# Mutating a helical minibinder against the prophage protein gp16

## The starting design

The starting design is an 83-residue helical minibinder that lays its first two helices against Mu-like prophage protein gp16, from Hyphomicrobiales.

Target: MSRYLAQIHIAKKDLALDEDSYRAVLKRVAGKSSAKDLSEAQRLRVVTEFKRLGWEPKKQGGAFRPASSKGYVRKLYALAKNLDDLGYWEAPYKEALRSFVKNRSDVDDPEWLTYDQATPLIEALKEIEGRLLG

Starting binder: PSPEEMEEALDDTFEEAADAIVEVFVQRGGLSYDELVELMDAFEERFRPKAEALYERFTADPGMPEEQMLAELSRLLAEVRAQ

This is the structural model for those sequences.
């Protein structure tokens, strides 16, 4: 549970802090020179201080596409995300999935797949995931 | 190297690795904050025991050459980045 560790380093980047300024905030708020030595409570205090300094946490860039109501479409996106975590795709995973679906089914958008069309695609992605996991 | 120098080097190594993870998140796009949190958890869980073992080894042998300390830290960072 290091939600705050991620936020600390995102805020450092978003606020464009140089290393000295960043470490000074850690020292002033928690008395430590690195986030590795902060308790979760101390990390929260650091995040709160970054928010006071003007940091606004954001969701991932761009508009977030709402989850599909179709279970098999949601599963395709989940599997594509798993493969993305393993380094399989060379493009953003949503675009990569769109290409994967187009190439194998001639359907332009995973949302337009029928259940019967989606089933072999799901199995193909599972097989790839299994091979990458070893 | 002194215990303070060793701790500073571990601090620097940790912060550099964490910054690299955030940079991947920013460059890659499409990752959620929840996915970044999972990556940061995994990084910290792998880093901490290795850093503690390294710290204990160098504090038990304060005469260890600085070059050896830096080589071990470089290896730790490379291992973390490969994750």
């Amino acid at each position: 549970m290091s939600r705050y560790l991620a936020q600390i380093h995102i805020a450092k980047k978003d606020l464009a802090l140089d290393e000295d300024s960043y470490r000074a905030v850690l020292k002033r708020v928690a008395g430590k020179s690195s986030a590795k030595d902060l308790s979760e409570a101390q990390r929260l205090r650091v995040v709160t201080e970054f928010k006071r300094l003007g940091w606004e946490p954001k969701k991932q860039g761009g508009a977030f596409r709402p989850a599909s109501s179709k279970g098999y479409v949601r599963k395709l996106y989940a599997l594509a995300k798993n493969l993305d975590d393993l380094g399989y795709w060379e493009a953003p995973y949503k675009e990569a999935l769109r290409s994967f679906v187009k190439n194998r089914s001639d359907v332009d958008d995973p949302e337009w797949l029928t259940y019967d069309q989606a089933t072999p695609l799901i199995e193909a992605l599972k097989e790839i995931e299994g091979r990458l996991l070893g | 190297p002194s215990p303070e120098e060793m701790e500073e080097a571990l601090d620097d190594t940790f912060e550099e690795a964490a910054d690299a993870i955030v940079e991947v998140f920013v460059q890659r796009g499409g990752l959620s904050y929840d996915e970044l949190v999972e990556l940061m958890d995994a990084f910290e869980e792998r880093f901490r025991p290795k850093a503690e073992a390294l710290y204990e080894r160098f504090t038990a042998d304060p005469g260890m050459p600085e070059e050896q300390m830096l080589a071990e830290l470089s290896r730790l960072l490379a291992e973390v980045r490969a994750q």

Every structure here is predicted, and every binding outcome is inferred from those predictions, not measured.

On binder helix 1, D11, D12, D19 and E23 form salt bridges with target K36, R23, K12 and K13, respectively. Binder E15 hydrogen-bonds to target H9, Y22 and S34, while binder F14, A18 and V22 cover a surface that includes target L5, H9 and I10. From helix 2, Y33, L36 and M40 meet the nonpolar patch of target L5, A6 and I10, and binder E44 pairs with target R43.

Each mutant is made from, and compared with, the best design so far, called the template.

## Mutant 1: F25Y

What does adding a hydroxyl to F25 on helix 1 do?

Prediction: The mutant ranks better and becomes the template. F25 has no lasting contact with the target, whereas Y25 rests against target I10. The gain plausibly comes from covering more of that nonpolar side chain.

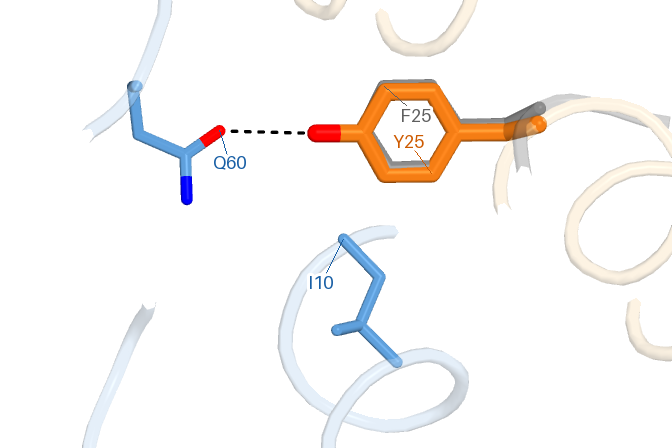
F25Y near target I10 and Q60, with the old binder overlaid on the new pose, the old side chain gray, the new one orange and target residues blue. The close-ups each come from a single predicted structure, whose polar contacts are dashed; some don't hold up in repeat predictions, and the text doesn't count them.

## Mutant 2: E23D, Y33F, E66R

What follows from shortening an acid, removing a hydroxyl and reversing a charge on helix 3?

Prediction: The ranking hardly moves, and the template stays. D23 preserves the salt bridge to target K13. F33 gives up the hydrogen bond to target Q7 but lies against R3, A6 and Q7 as well as I10 and Q60. Binder position 66 remains outside the interface.

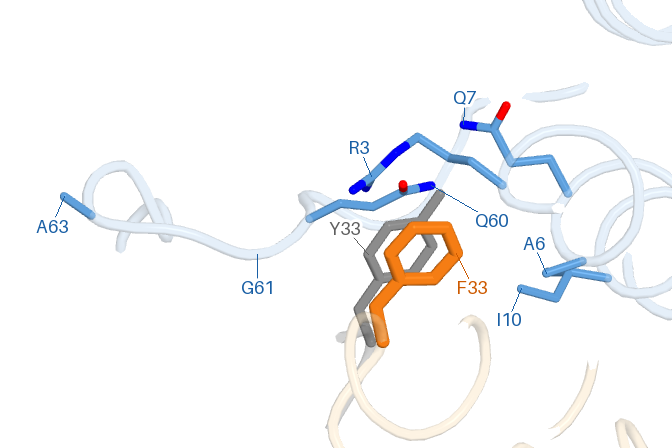
Y33F among target R3, A6, Q7, I10 and Q60.

## Mutant 3: Y33F

How does Y33F fare alone?

Prediction: It scores level with the template and is not kept. The ring loses its hydrogen bond to target Q7 and its contact with Q60, but now touches target R3, A6 and Q7 alongside I10. Broader packing may offset the missing bond.

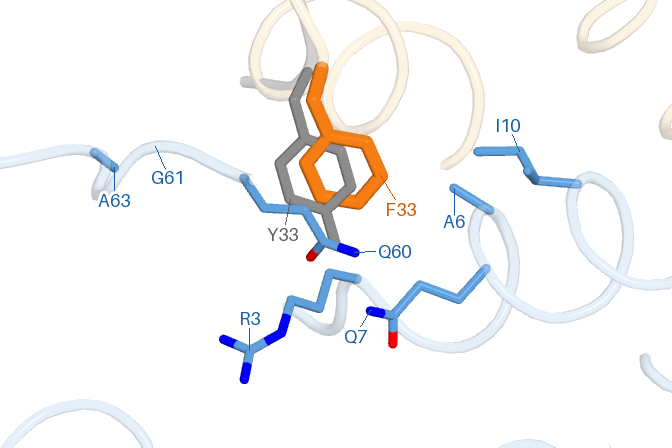
Y33F beside target R3, A6, Q7 and I10.

## Mutant 4: E16A, Y33F

What if Y33F comes with alanine in place of E16 on helix 1?

Prediction: The predicted effect is neutral, leaving the template unchanged. Neither side chain at position 16 engages the target, and F33 again exchanges a hydrogen bond for wider contact, here extending to target G61.

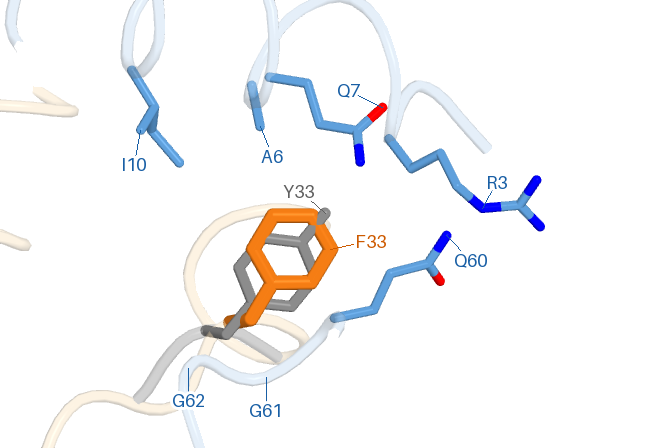
Y33F near target Q7, I10, Q60 and G61, with the old binder overlaid on the new pose.

## Mutant 5: E15R, E38V

What happens when one glutamate becomes arginine and another valine?

Prediction: The mutant ranks far worse and is dropped. No reliable bound arrangement emerges. In the template, E15 hydrogen-bonds to target H9, Y22, S34 and the backbone of A35. Arginine is longer, positive and a hydrogen-bond donor, so it probably cannot take that role. Binder E38 has no stable partner, making E15R the likelier cause.

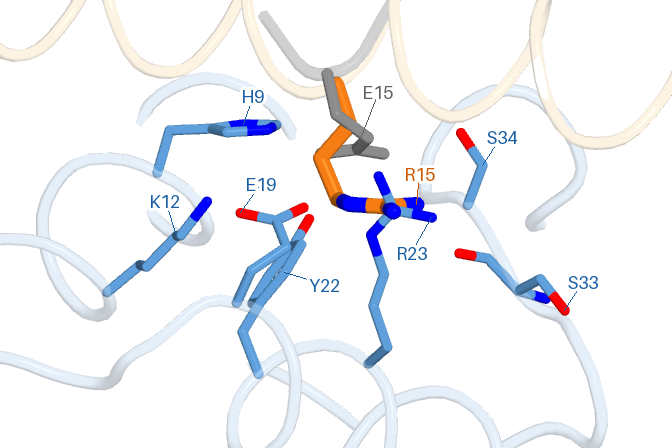
E15R placed on the template's pose, near target H9, Y22, R23 and S34.

## Mutant 6: V26L, Y33F, A78E

How does Y33F combine with a larger residue at 26 and a new acid on helix 3?

Prediction: Predicted binding is essentially unchanged, so the template stands. L26 leans on target K13 just as valine does, F33 makes its familiar exchange at target Q7, and position 78 stays out of contact.

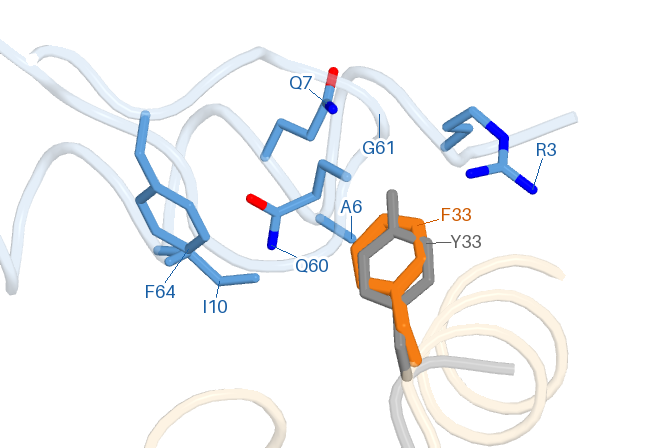
Y33F with target R3, A6, Q7, I10 and Q60.

## Mutant 7: D19N

What does replacing D19 with its neutral amide do?

Prediction: This mutation is predicted to destabilize the complex severely and is discarded. The binder can no longer be placed with confidence. D19 forms a salt bridge with target K12, despite the like charge of target E19 nearby. Asparagine has nearly the same size, which suggests that the negative charge is what matters.

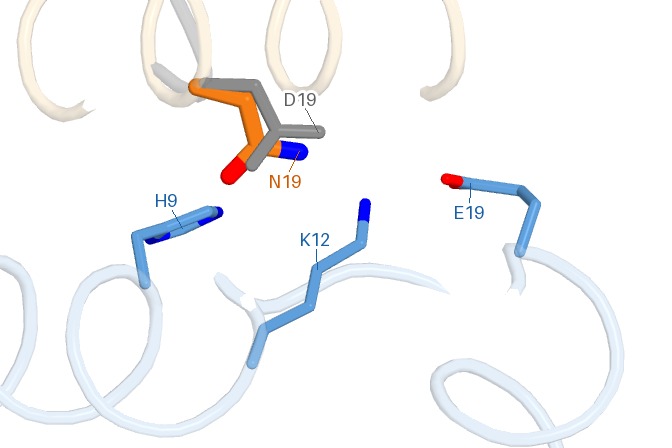
D19N placed on the template's pose, near target H9, K12 and E19.

## Mutant 8: F14N

What if the ring of F14 gives way to a small polar group?

Prediction: The mutant scores far below the template, which stays. F14 nestles against target L5, A35 and K36, whereas the mutant has no dependable pose. Asparagine presumably cannot replace the ring's broad nonpolar surface.

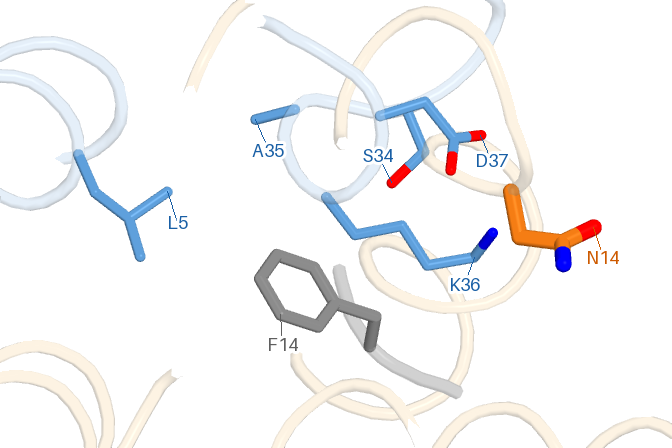
F14N set on the template's pose, beside target L5, A35 and K36.

## Mutant 9: A18K, E23R, E35R

How does the complex respond to three new positive side chains?

Prediction: The predicted effect is strongly negative, and none is kept. The binding geometry becomes uncertain. A18 sits against target H9, where lysine may not fit, and E23R would turn attraction to target K13 into repulsion. Binder E35 has no regular contact. The individual effects cannot be separated.

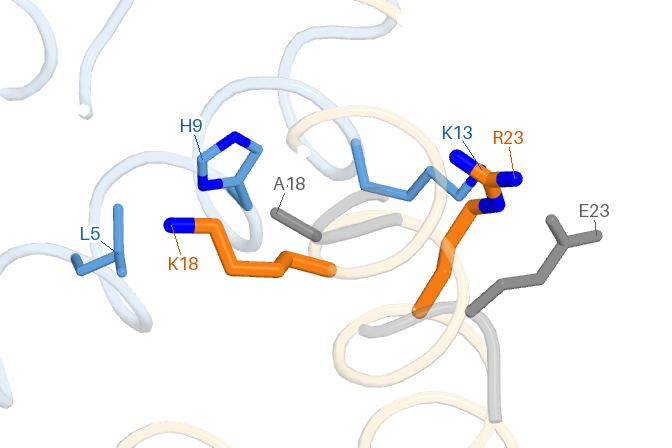
A18K and E23R set on the template's pose, near target L5, H9 and K13.

## Mutant 10: Y33R, D34S, E35L

What comes of replacing three consecutive residues on helix 2?

Prediction: The mutant ranks worse and is set aside. Y33 hydrogen-bonds to target Q7 and contacts I10 and Q60, but arginine only grazes Q7. Binder S34 and L35 find no lasting partners. The pose shifts and binder Y25 leaves target I10, so reduced cover of I10 may outweigh new contacts with target H9 and S2.

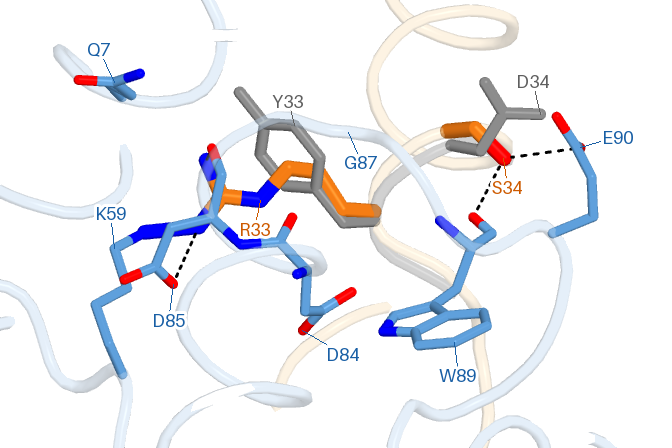
Y33R and D34S with target Q7, K59, D84 and W89, the old binder overlaid on the new pose.

## Mutant 11: E15W, E38M, F47W

What do two tryptophans and a methionine bring?

Prediction: They are predicted to impair binding greatly, so the template holds. No convincing pose is found. Tryptophan at 15 would put a bulky ring where a carboxylate serves several polar target groups. That is the likeliest problem, since binder E38 is uninvolved and F47 only brushes target K36.

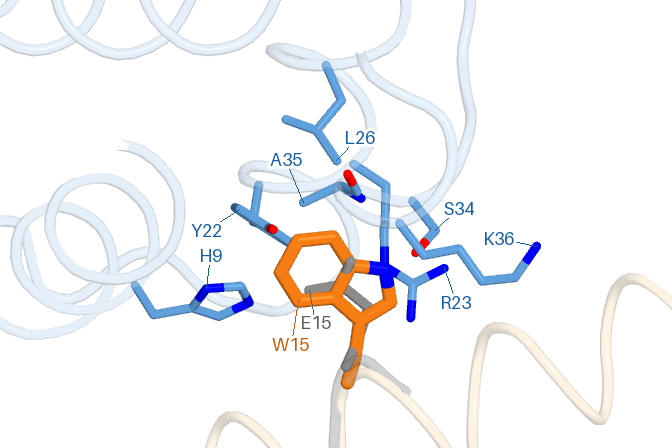
E15W placed on the template's pose, among target H9, Y22, R23 and S34.

## Mutant 12: E15N, V22W

What if helix 1 carries a short amide at 15 and a large ring at 22?

Prediction: This pair ranks far worse and is not retained. The model yields no trustworthy placement. Asparagine lacks glutamate's reach and charge, while tryptophan may crowd target H9 and I10, which binder V22 normally touches. Either could be responsible.

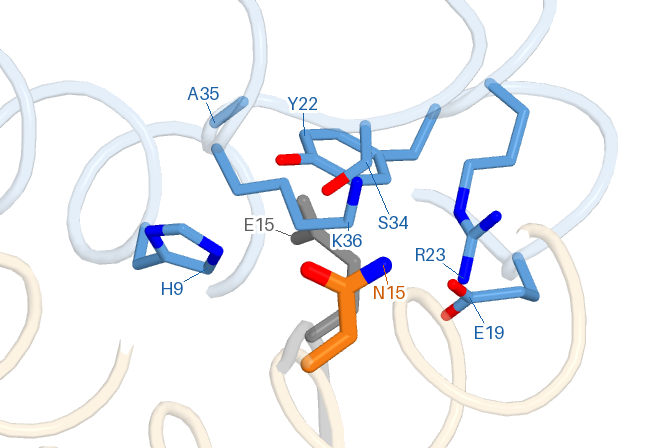
E15N set on the template's pose, near target H9, Y22, S34 and A35.

## Mutant 13: Y33V, E44D, F47Q

How do three smaller side chains along helix 2 fare?

Prediction: The mutant scores far below the template and is dropped. Its pose is unresolved. Valine probably cannot span target Q7, I10 and Q60 as Y33 does, and aspartate may fall short of E44's partners, target R43 and L5. F47 has only a faint contact to lose.

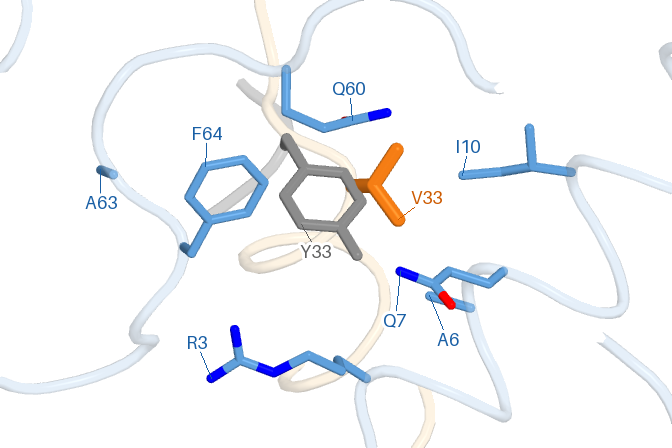
Y33V placed on the template's pose, near target Q7, I10 and Q60.

## Mutant 14: E16A

What does E16A do by itself?

Prediction: It ranks about the same, and the template stays. Position 16 has no persistent target contact before or after. Elsewhere, binder M40 reaches target H9 and binder D41 gains a hydrogen bond to target S2, without evident benefit. Unlike D19, this acid appears dispensable.

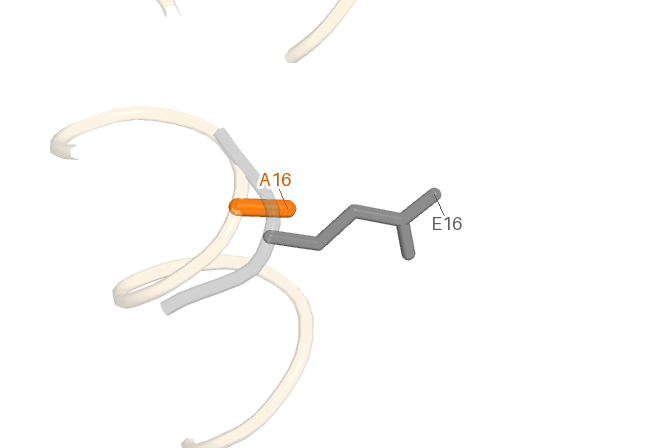
E16A, with no target residue close enough to draw.

## Mutant 15: E15D, E38R

What if E15 shortens but keeps its charge, while E38 turns positive?

Prediction: The predicted effect is negative, and neither mutation is kept. D15 hydrogen-bonds to target S34 and forms a salt bridge with R23, but loses the bonds to H9, Y22 and the A35 backbone and lies near the target's acidic E19. Binder F14 also loses target A35. With position 38 still out of contact, shorter reach at 15 is the probable cause.

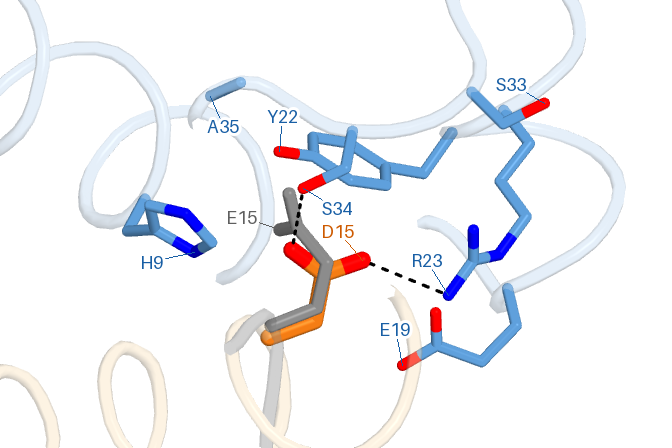
E15D among target H9, E19, Y22, R23 and S34.

## Mutant 16: Y33F, D34E, Y55R

What happens when Y33F is joined by a longer acid and an arginine on helix 2?

Prediction: The combination is predicted to stabilize the complex and becomes the template. F33 trades the hydrogen bond to target Q7 for wider packing. E34 has no consistent partner, and R55 approaches the like charge of target K36. Elsewhere, binder D41 and E44 gain hydrogen bonds to target S2, and binder F47 settles against target K36. These may help, but the S2 bonds also appear in neutral mutant 2, so the contacts do not fully explain the gain.

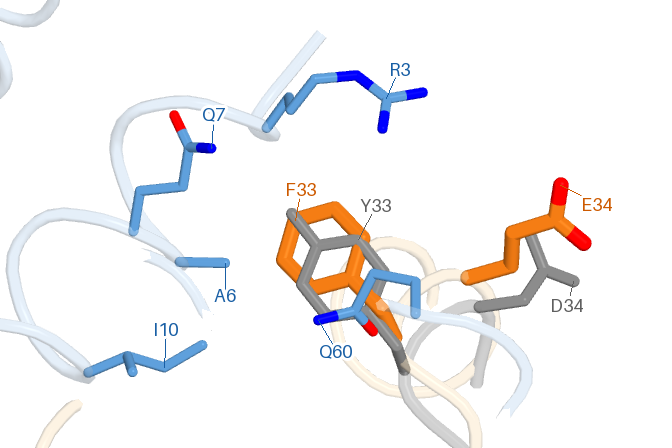
Y33F and D34E near target R3, Q7, I10 and Q60, with the old binder overlaid on the new pose.

## Mutant 17: F14Y, E15Q, F33T

What follows from a hydroxyl at 14, an amide at 15 and threonine at 33?

Prediction: The mutant ranks far worse, leaving the template in place. No well-defined complex emerges. Glutamine keeps E15's length but not its charge, tyrosine adds polarity near target L5, and threonine removes the ring covering target I10. Any of these could contribute.

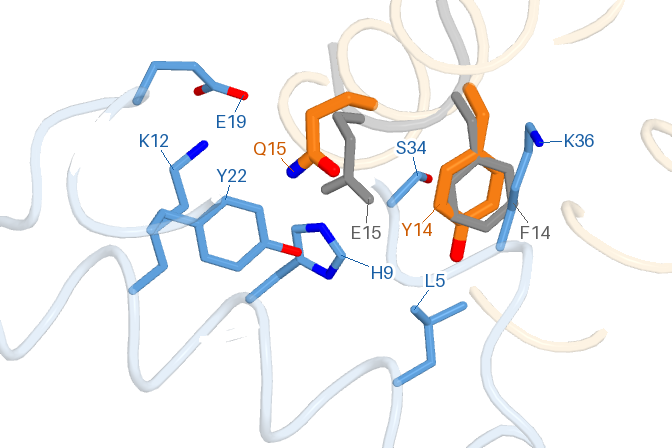
E15Q and F14Y set on the template's pose, near target L5, H9, Y22 and K36.

## Mutant 18: A17G, G29S

What do glycine in helix 1 and serine in the following loop change?

Prediction: The pair is predicted to improve binding and is carried forward. Neither position holds a target contact before or after. Binder D41 gains contact with target M1, while two hydrogen bonds to target S2 and the salt bridge from binder E7 to target K36 disappear. The contacts do not account for this result, though a subtle backbone adjustment is possible.

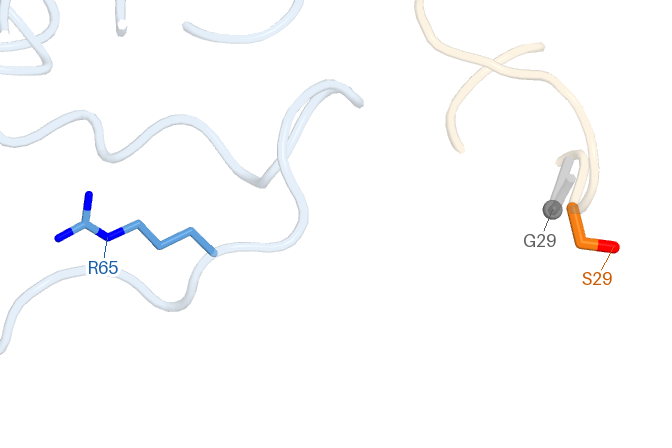
G29S with target R65.

## Mutant 19: E15D, V26I, F33Y

How do three conservative mutations, one restoring tyrosine at 33, add up?

Prediction: The mutant scores below the template and is not adopted. D15 pairs with target R23 but loses glutamate's hydrogen-bond network. I26 still touches target K13. Y33 regains the bond to target Q7 but leaves I10, and binder M40 loses target H9. The resemblance to mutant 15 points to E15D, although neither mutant isolates it.

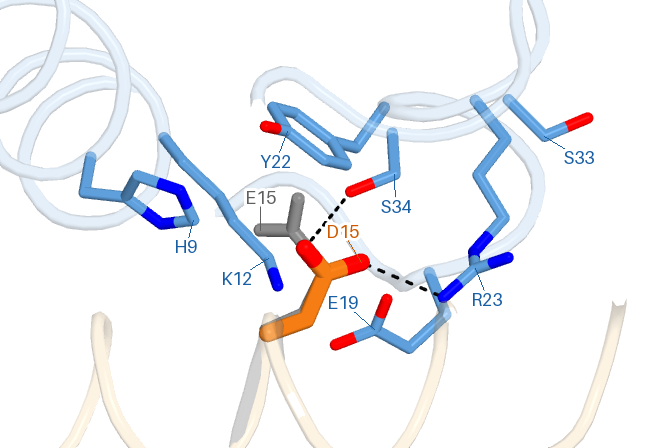
E15D near target H9, E19, Y22 and R23, with the old binder overlaid on the new pose.

## The final design

The best design is mutant 18, carrying A17G, F25Y, G29S, Y33F, D34E and Y55R. It ranks far better than the start, and its interface is predicted with confidence.

Final binder: PSPEEMEEALDDTFEEGADAIVEVYVQRSGLSFEELVELMDAFEERFRPKAEALRERFTADPGMPEEQMLAELSRLLAEVRAQ

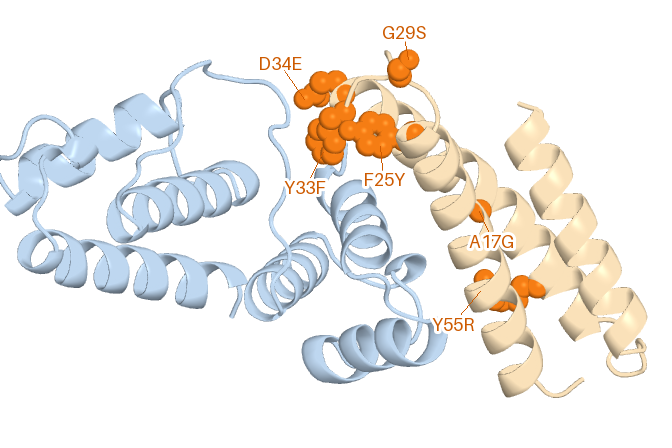
The final complex, with the target pale blue, the binder pale orange and side chains that differ from the start as orange spheres.

## What this target wants from a binder

The predictions favor an acidic helix 1 facing the target's basic residues. Single mutations give the clearest evidence, supporting a negative charge at binder position 19 for target K12 and a large nonpolar ring at 14 for target L5 and K36. Glutamate at 15 seems to supply both the charge and the reach to bond with target H9, Y22, S34 and A35. Every mutant replacing it ranks lower, although each also carries other mutations.

Around target I10, the predictions favor aromatic cover: tyrosine at binder position 25, and phenylalanine or tyrosine at 33. The best design also keeps compact A18 and V22 against target H9, nonpolar L36 and M40 against target A6, and acidic E23 and E44 opposite target K13 and R43, though none of these is tested alone. Its E34 forms a further salt bridge with target R3.

The changes to avoid, as modelled, are neutralizing D19, making position 14 small and polar, and probably replacing E15, removing the ring at 33, or adding bulk or positive charge where helix 1 meets target H9 and K13.